Residue replacements in a nanobody modelled against a NIPSNAP family protein

The target is a NIPSNAP family containing protein from Actinomycetes, possibly a single domain of it.

Target sequence: MLYEVREYMVIPGRLSTVIELFNEVTLGLFAKHEMDLVHIGRTWIGQESLNELVYTMRFNDLAEMESKWTAFLQDPEWIAAITAKEADGPLYQSIRRRLLDPGPFDVKAG

Starting nanobody, numbered sequentially rather than by an antibody scheme: QVQLVESGGGLVRPGGSLRLSCAASGSLSSLAFVGWYRQAPGKQRELVARITSGGETYYADSVKGRFTISRDNAKNAVYLQMNSLKPEDTAVYYCNARGYSGDGGGYWGQGTQVTVSS

Computed backbone of the complex, before any changes:
């Protein structure tokens, strides 16, 4: 089990377009490719407030993560959508990612 | 990091042709897509054409039928064949690529000038 955290720092003025992309296409494609989205949100308070979105994906292992991201990024629906949204310029300044192992923490489940 | 270097720009009369090249320092197979943007003075940078690792292509409406994007994995390069050029095509043309591994906003070349003038 691993978690992938992605932090998308958006080019100023393009955040609404990124949100449209996620709501119209990306979230549906996560479901299509059985990618387990743990949470997604826009940074509300912080250095990048209202200009960054952050989400976490859960995978069984590195092989699953690679396979599912590859399938997603080659999906013609995603390629068409991102290309259309970027017709007037790129959307992202940067994307940061980290892979988290959930151990060795003893978080008590209710 | 991938470095992208554009070449092939220049001055051409309306109706002429140019072929732009984008050479990559890393393998093109590590990139989800590669494409061309252009920026005329005083205007926003716009997407002109894009090709995926699987060979799917996209073109802006303003260039459809006149421009062709292609890739050559053996030469590790992407090309933009520009035919029937118009004065409105005058711009700096930038190569742009995005990897699979989440490399921020992607990679940009330095640009090559295309000038279409009678």
């Amino acid at each position: 089990m691993l978690y992938e955290v992605r932090e998308y720092m958006v080019i100023p003025g393009r955040l609404s377009t990124v949100i449209e992309l996620f709501n119209e296409v990306t979230l549906g494609l996560f479901a299509k490719h059985e990618m387990d989205l743990v949470h997604i949100g826009r940074t509300w308070i912080g250095q990048e407030s209202l200009n960054e979105l952050v989400y976490t994906m859960r995978f069984n292992d590195l092989a699953e993560m690679e396979s599912k991201w590859t399938a997603f990024l080659q999906d013609p629906e995603w390629i068409a959508a991102i290309t259309a949204k970027e017709a007037d310029g790129p959307l992202y300044q940067s994307i940061r990612r980290r892979l988290l192992d959930p151990g060795p923490f003893d978080v008590k489940a209710g | 990091q991938v470095q992208l270097v554009e070449s092939g720009g220049g001055l051409v009369r309306p109706g002429g042709s140019l072929r732009l090249s984008c050479a990559a320092s890393g393998s093109l197979s590590s990139l989800a897509f590669v494409g061309w943007y252009r920026q005329a003075p005083g205007k926003q940078r716009e997407l002109v054409a894009r090709i995926t690792s699987g060979g799917e292509t996209y073109y802006a409406d303003s260039v459809k039928g006149r421009f062709t994007i292609s890739r050559d994995n053996a030469k590790n390069a992407v090309y933009l064949q520009m035919n029937s050029l118009k004065p409105e095509d005058t711009a700096v043309y930038y190569c742009n690529a995005r990897g699979y591994s989440g490399d921020g906003g992607g990679y940009w070349g330095q640009g090559t000038q295309v000038t279409v003038s009678s």

All structures and binding outcomes here are computed predictions, not assay measurements.

The first variant is Tyr100Leu, and the verdict is a large predicted gain. In the nanobody's CDR3, Tyr100 rests against Leu73 on a target helix, whereas leucine reaches both Leu73 and Gln74. A smaller aliphatic side chain probably fits this surface better than the ring. Elsewhere in the nanobody, framework Tyr37 gains a hydrogen bond to target Glu86, and Arg98 trades its salt bridge with Glu86 for contact with target Trp78. This becomes the best design so far.

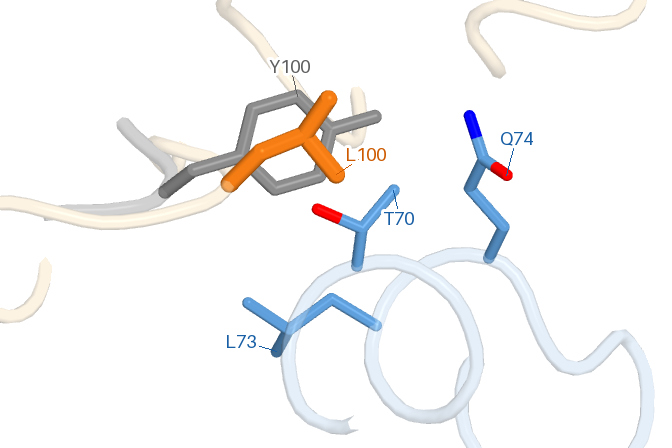
Tyr100Leu beside target Thr70, Leu73 and Gln74, with the old side chain gray, the new one orange and target residues blue. Each close-up shows one of several predicted models, with close polar atoms joined by dashes; some don't hold up in repeat predictions, and the text doesn't count them.

With Leu100Val, predicted binding goes down sharply. Valine only grazes target Trp69, Thr70, Leu73 and Gln74, and nanobody Arg50 and Arg98 lose their packing against target Thr83 and Trp78, respectively. New contacts, including a hydrogen bond from nanobody Ser53 to target Gln74, do not compensate. Valine appears too short to reach the helix well, and Leu100 stays.

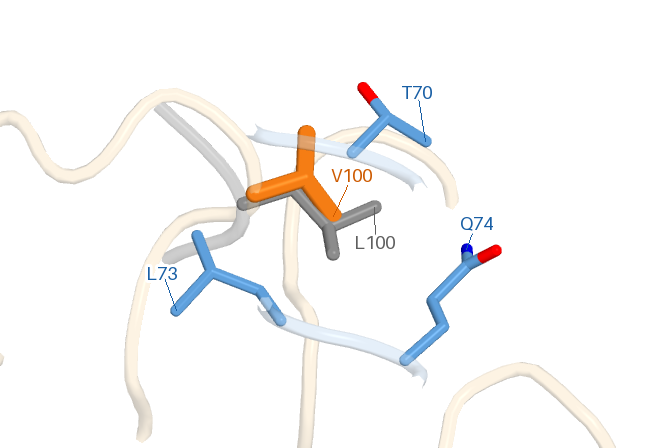
Leu100Val beside target Thr70, Leu73 and Gln74.

Under Gly105Ala, modelled binding to the target is better. The CDR3 glycine hardly meets target Ile95, while alanine sits against Tyr92, Ser94 and Ile95, along the start of a target strand. Nanobody Asp103 also gains a salt bridge with target Arg97. The methyl group plausibly fills a small gap and steadies a glycine-rich loop. The replacement is carried forward.

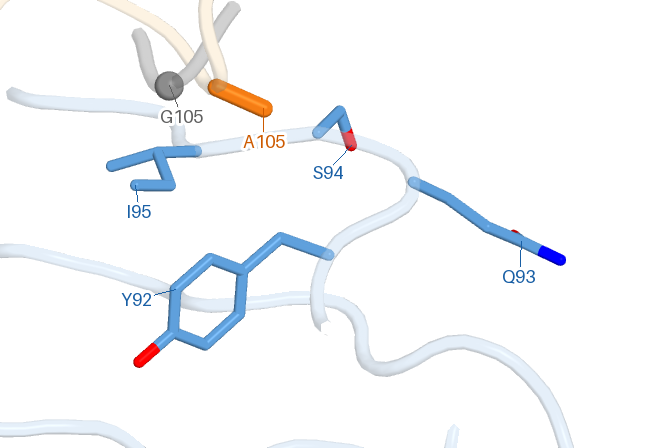
Gly105Ala with target Tyr92, Gln93, Ser94 and Ile95.

The neighbouring replacement, Gly104Ser, leaves predicted affinity about as it is. Like glycine, serine merely brushes target Ile95, and its hydroxyl finds no steady partner. It is not adopted.

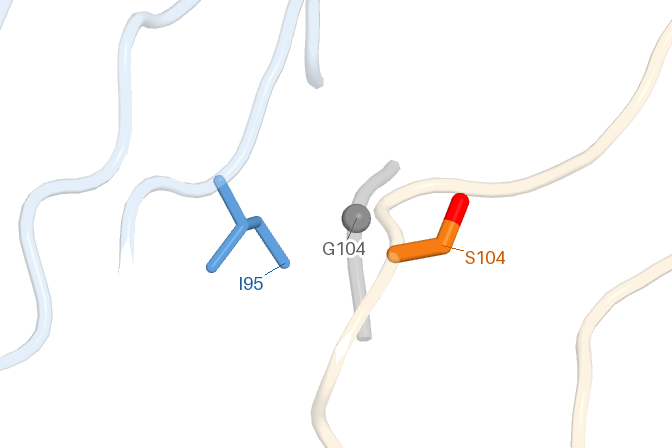
Gly104Ser near target Ile95.

For Asp103Pro, the verdict is a large predicted loss. Proline contacts target Arg6, Trp69 and Leu73, with a backbone hydrogen bond to Arg6. However, the salt bridge to target Arg97 disappears, as does the backbone hydrogen bond from nanobody Gly102 to Arg6. In this version of CDR3, the rigid proline may redirect the loop at a cost its new contacts cannot repay. Asp103 remains.

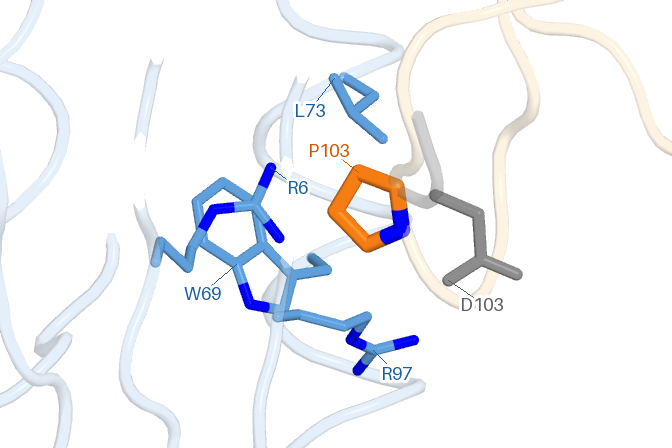
Asp103Pro among target Arg6, Trp69, Leu73 and Arg97.

With Arg50Glu/Thr52Ile/Leu100Asn/Gly102Ala, predicted binding falls steeply, and the model cannot place the nanobody reliably. In the best design so far, CDR2 Arg50 bonds to target Thr83 and Glu86, while Thr52 touches target Ile79. Glutamate at 50 would face a like charge, asparagine would put a polar group against target Leu73, and alanine might disturb the backbone bond from Gly102 to target Arg6. No single cause can be isolated, and the variant is dropped.

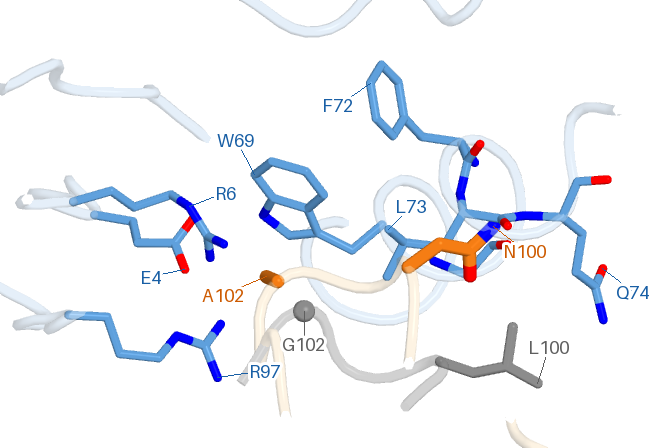
Leu100Asn and Gly102Ala laid onto the earlier design's pose, with target residues including Arg6, Trp69, Leu73 and Gln74.

Under Tyr58Glu/Gly99Ser/Leu100Met/Asp103Asn, computed binding is much worse, again without a trustworthy pose. The variant removes the CDR2 ring that lies against target Thr83 and the charge that pairs with target Arg97. It also alters nanobody positions 99 and 100, both near target Leu73. Any of these could contribute, and none is kept.

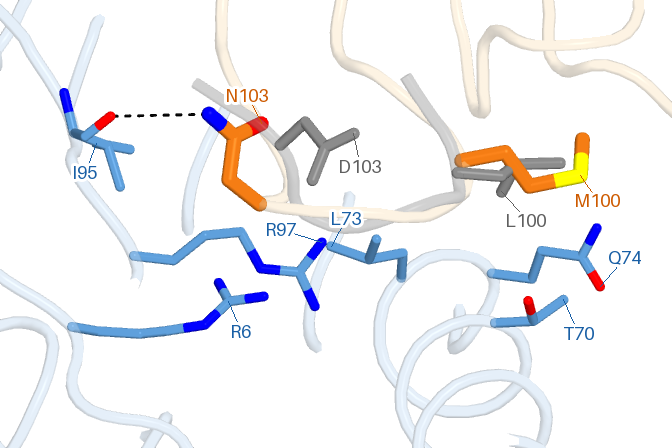
Leu100Met and Asp103Asn with target residues including Leu73, Gln74 and Arg97.

Arg50Gln/Tyr58Leu/Gly99Thr/Gly102His greatly weakens predicted affinity and leaves the binding mode uncertain. Glutamine cannot reproduce the salt bridge to target Glu86, and both CDR2 partners of target Thr83 change at once. Larger side chains in place of the CDR3 glycines may also crowd target Leu73 and Arg6. The best design so far is unchanged.

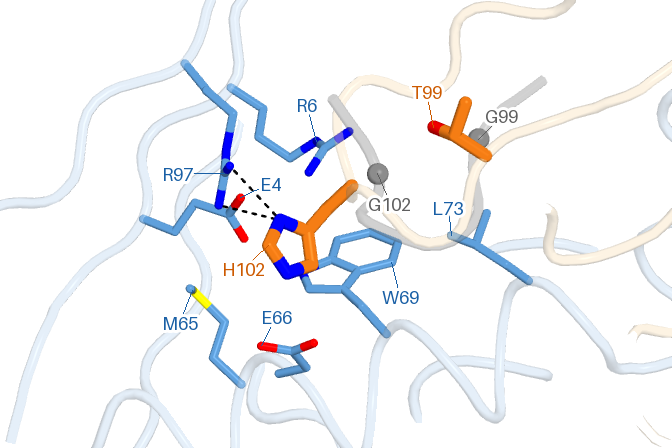
Gly102His and Gly99Thr with target residues including Arg6, Trp69 and Leu73.

The verdict on Tyr58Leu/Arg98Asp/Leu100Met/Gly104Trp is a large predicted loss, with no dependable complex. Aspartate would remove the like-charge pairing of nanobody Arg98 with target Arg6, but is probably too short to preserve contact with target Trp78. Tryptophan adds great bulk near target Ile95, and the nanobody side chains covering target Thr83 and Leu73 change too. These effects cannot be separated, and the variant is discarded.

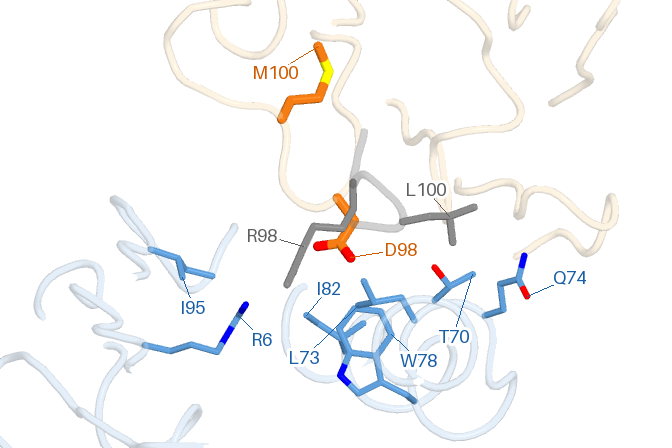
Leu100Met and Arg98Asp laid onto the earlier design's pose, with target residues including Arg6, Leu73 and Trp78.

With Arg98Tyr alone, predicted binding goes down markedly. Tyrosine removes the positive charge near target Arg6, hydrogen-bonds to target Glu86 and lies against target Tyr92. However, contact with target Trp78 is lost, along with the salt bridge between nanobody Asp103 and target Arg97. The contacts do not fully explain so large a drop, though the surrounding loop may accommodate the ring poorly. Arg98 stays.

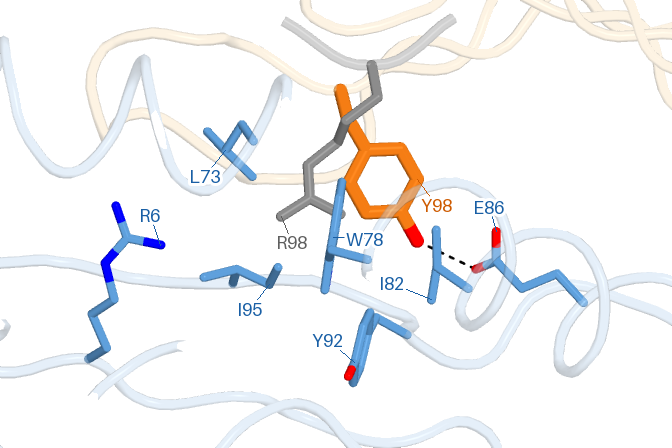
Arg98Tyr with target residues including Trp78, Glu86 and Tyr92.

Under Arg98Tyr/Ser101Arg/Asp103Pro/Gly106Tyr, modelled binding is better. Tyr98 now nestles among target Trp78, Ile82, Glu86 and Tyr92, and hydrogen-bonds to Glu86. Where glycine made no steady contact, Tyr106 spans target Tyr92 to Ile95 and bonds to the Tyr92 backbone. Arg101 and Pro103 touch the target only lightly. The backbone hydrogen bond of nanobody Gly102 moves from target Arg6 to Arg97, while framework Leu47 loses its backbone bond to target Ala87.

Two replacements that each lowered predicted binding alone are thus tolerated in combination, suggesting that CDR3 settles differently as a whole. Tyr106 adds conspicuous contact, but its contribution is not isolated. All four are carried forward.

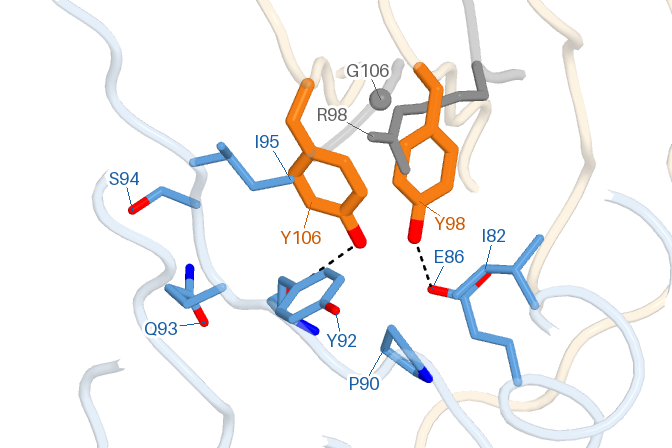
Arg98Tyr and Gly106Tyr with target residues including Ile82, Glu86, Tyr92 and Ile95.

Ala32Phe/Phe33Leu/Glu56Gly/Gly104Ser improves predicted affinity. In CDR1, Phe32 covers target Thr70, Leu73 and Gln74, where alanine reached only Leu73. Leu33 keeps contact with target Trp78 and exchanges Ile82 for Ile79. Position 56 in CDR2 has no steady contact before or after.

Ser104, neutral on its own earlier, now hydrogen-bonds to the backbone of target Ile95, and nanobody Pro103 pairs backbone to backbone with target Arg97, although Tyr106 loses its hydrogen bond. Broader helix coverage and closer pairing with the strand could both contribute. This variant becomes the best design so far.

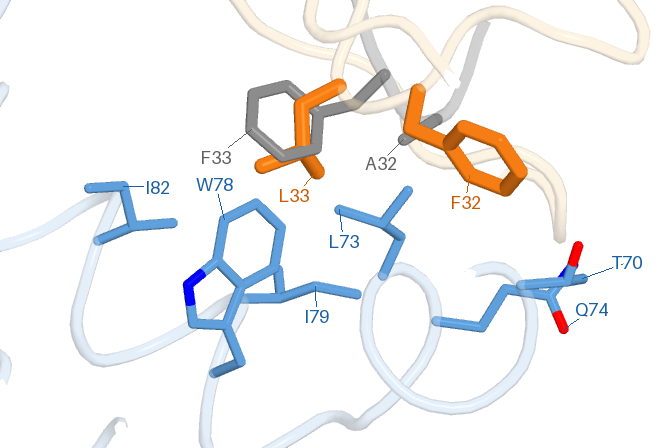
Phe33Leu and Ala32Phe with target Thr70, Leu73, Gln74, Trp78, Ile79 and Ile82.

For Arg101Asp, the predicted verdict is neutral. Arg101 by now forms a salt bridge with target Glu66, and aspartate puts a like charge there instead, while nanobody Tyr106 regains its bond to the target Tyr92 backbone. Either the salt bridge matters little or the two changes offset each other. Arg101 is retained.

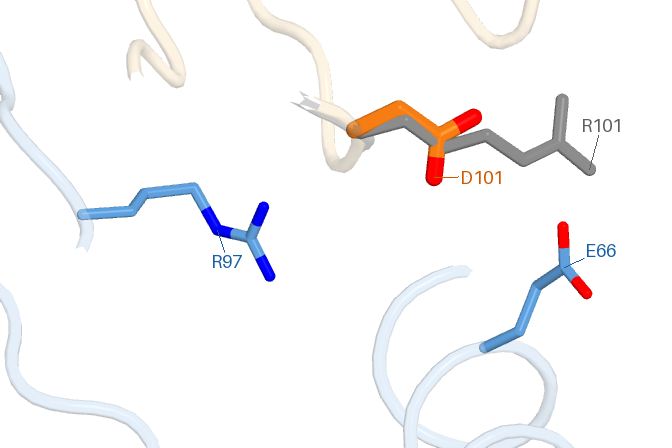
Arg101Asp near target Glu66 and Arg97.

With Tyr98Ser, predicted binding goes down. Tyrosine contacts target Trp78, Glu86, Tyr92 and Ile95 and hydrogen-bonds to Glu86, whereas serine makes no steady contact. Nanobody Ala105 also loses its packing against target Arg97. In this remodelled loop, a long side chain seems necessary to fill the space between target helix and strand, and Tyr98 stays.

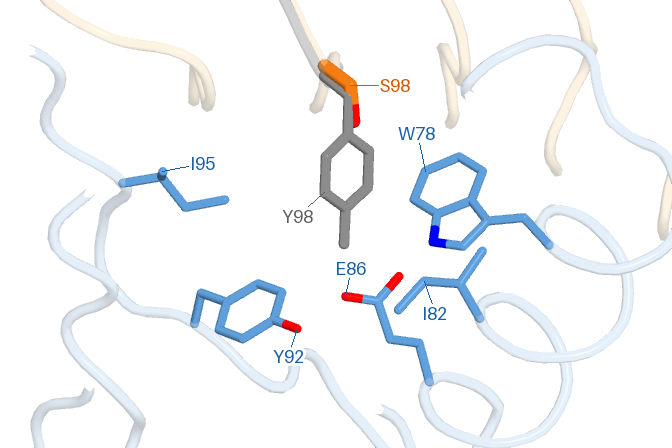
Tyr98Ser among target Trp78, Ile82, Glu86, Tyr92 and Ile95.

Under Thr52Gln, computed binding is essentially unaffected. Both side chains rest against target Ile79, so this CDR2 position appears to allow some variation in length. Framework Arg45 gains contact with target Pro90 without evident benefit. Thr52 is kept.

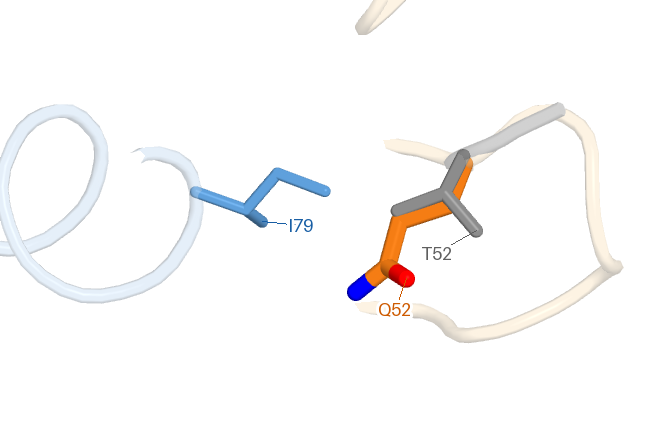
Thr52Gln beside target Ile79.

Phe32Thr/Arg50Lys/Tyr58Arg/Tyr106Phe strongly weakens predicted affinity. Thr32 retains only target Leu73, and Phe106 keeps target Tyr92 and Ile95 but loses Gln93 and Ser94. Lys50 preserves the salt bridge to target Glu86 but not the hydrogen bond to Thr83, which Arg58 still touches. In the framework, Tyr37 loses target Gly89 and Leu47 loses target Glu86 and Ala87, although Arg45 and Trp108 gain contacts. Several small losses may add up, and the variant is not adopted.

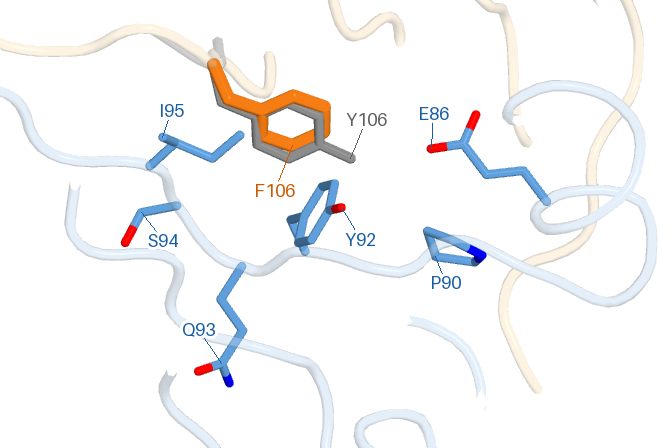
Tyr106Phe with target residues including Tyr92, Gln93, Ser94 and Ile95.

The best design overall carries Ala32Phe/Phe33Leu/Glu56Gly/Arg98Tyr/Tyr100Leu/Ser101Arg/Asp103Pro/Gly104Ser/Gly105Ala/Gly106Tyr. It is predicted to bind far better than the starting nanobody, with a confidently modelled interface.

Final sequence: QVQLVESGGGLVRPGGSLRLSCAASGSLSSLFLVGWYRQAPGKQRELVARITSGGGTYYADSVKGRFTISRDNAKNAVYLQMNSLKPEDTAVYYCNAYGLRGPSAYYWGQGTQVTVSS

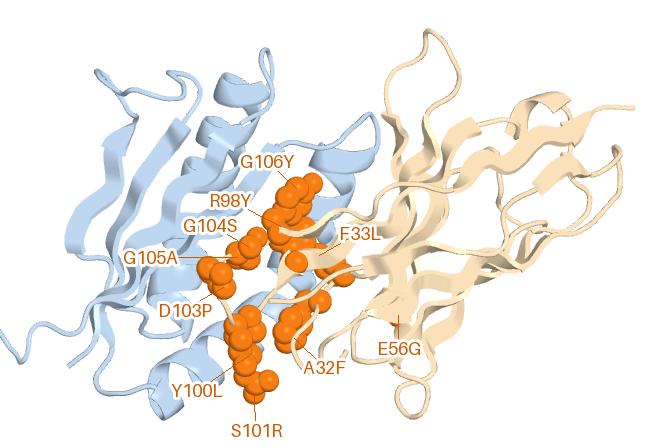
The final complex, with the target pale blue, the nanobody pale orange and side chains that differ from the start as orange spheres.

The predictions favor a binder that covers the target's helical face while running CDR3 along the strand from Gln93 to Arg97. On the helices, they favor leucine at nanobody position 100 over tyrosine or valine; it ends up against target Glu66 and Trp69, with Phe32 and Leu33 covering the Leu73 and Trp78 region. Target Thr83 and Glu86 are served by nanobody Arg50, Tyr58, Tyr37 and Tyr98, which supply a positive charge, hydrogen bonds and aromatic surface, while framework Leu47 and Trp108 rest on target Ala87 and Pro90. Along the strand, the favored arrangement is a small Ala105, a broad Tyr106 and backbone hydrogen bonds to target Ile95 and Arg97.

Nanobody positions 52 and 101 appear tolerant of the replacements tried singly. The predictions argue against shortening Leu100 or Tyr98, and against introducing Tyr98 or Pro103 without the accompanying CDR3 changes. Every variant replacing Arg50 or Tyr58 also fares much worse, though always alongside other replacements, so the case for preserving those two is suggestive rather than established.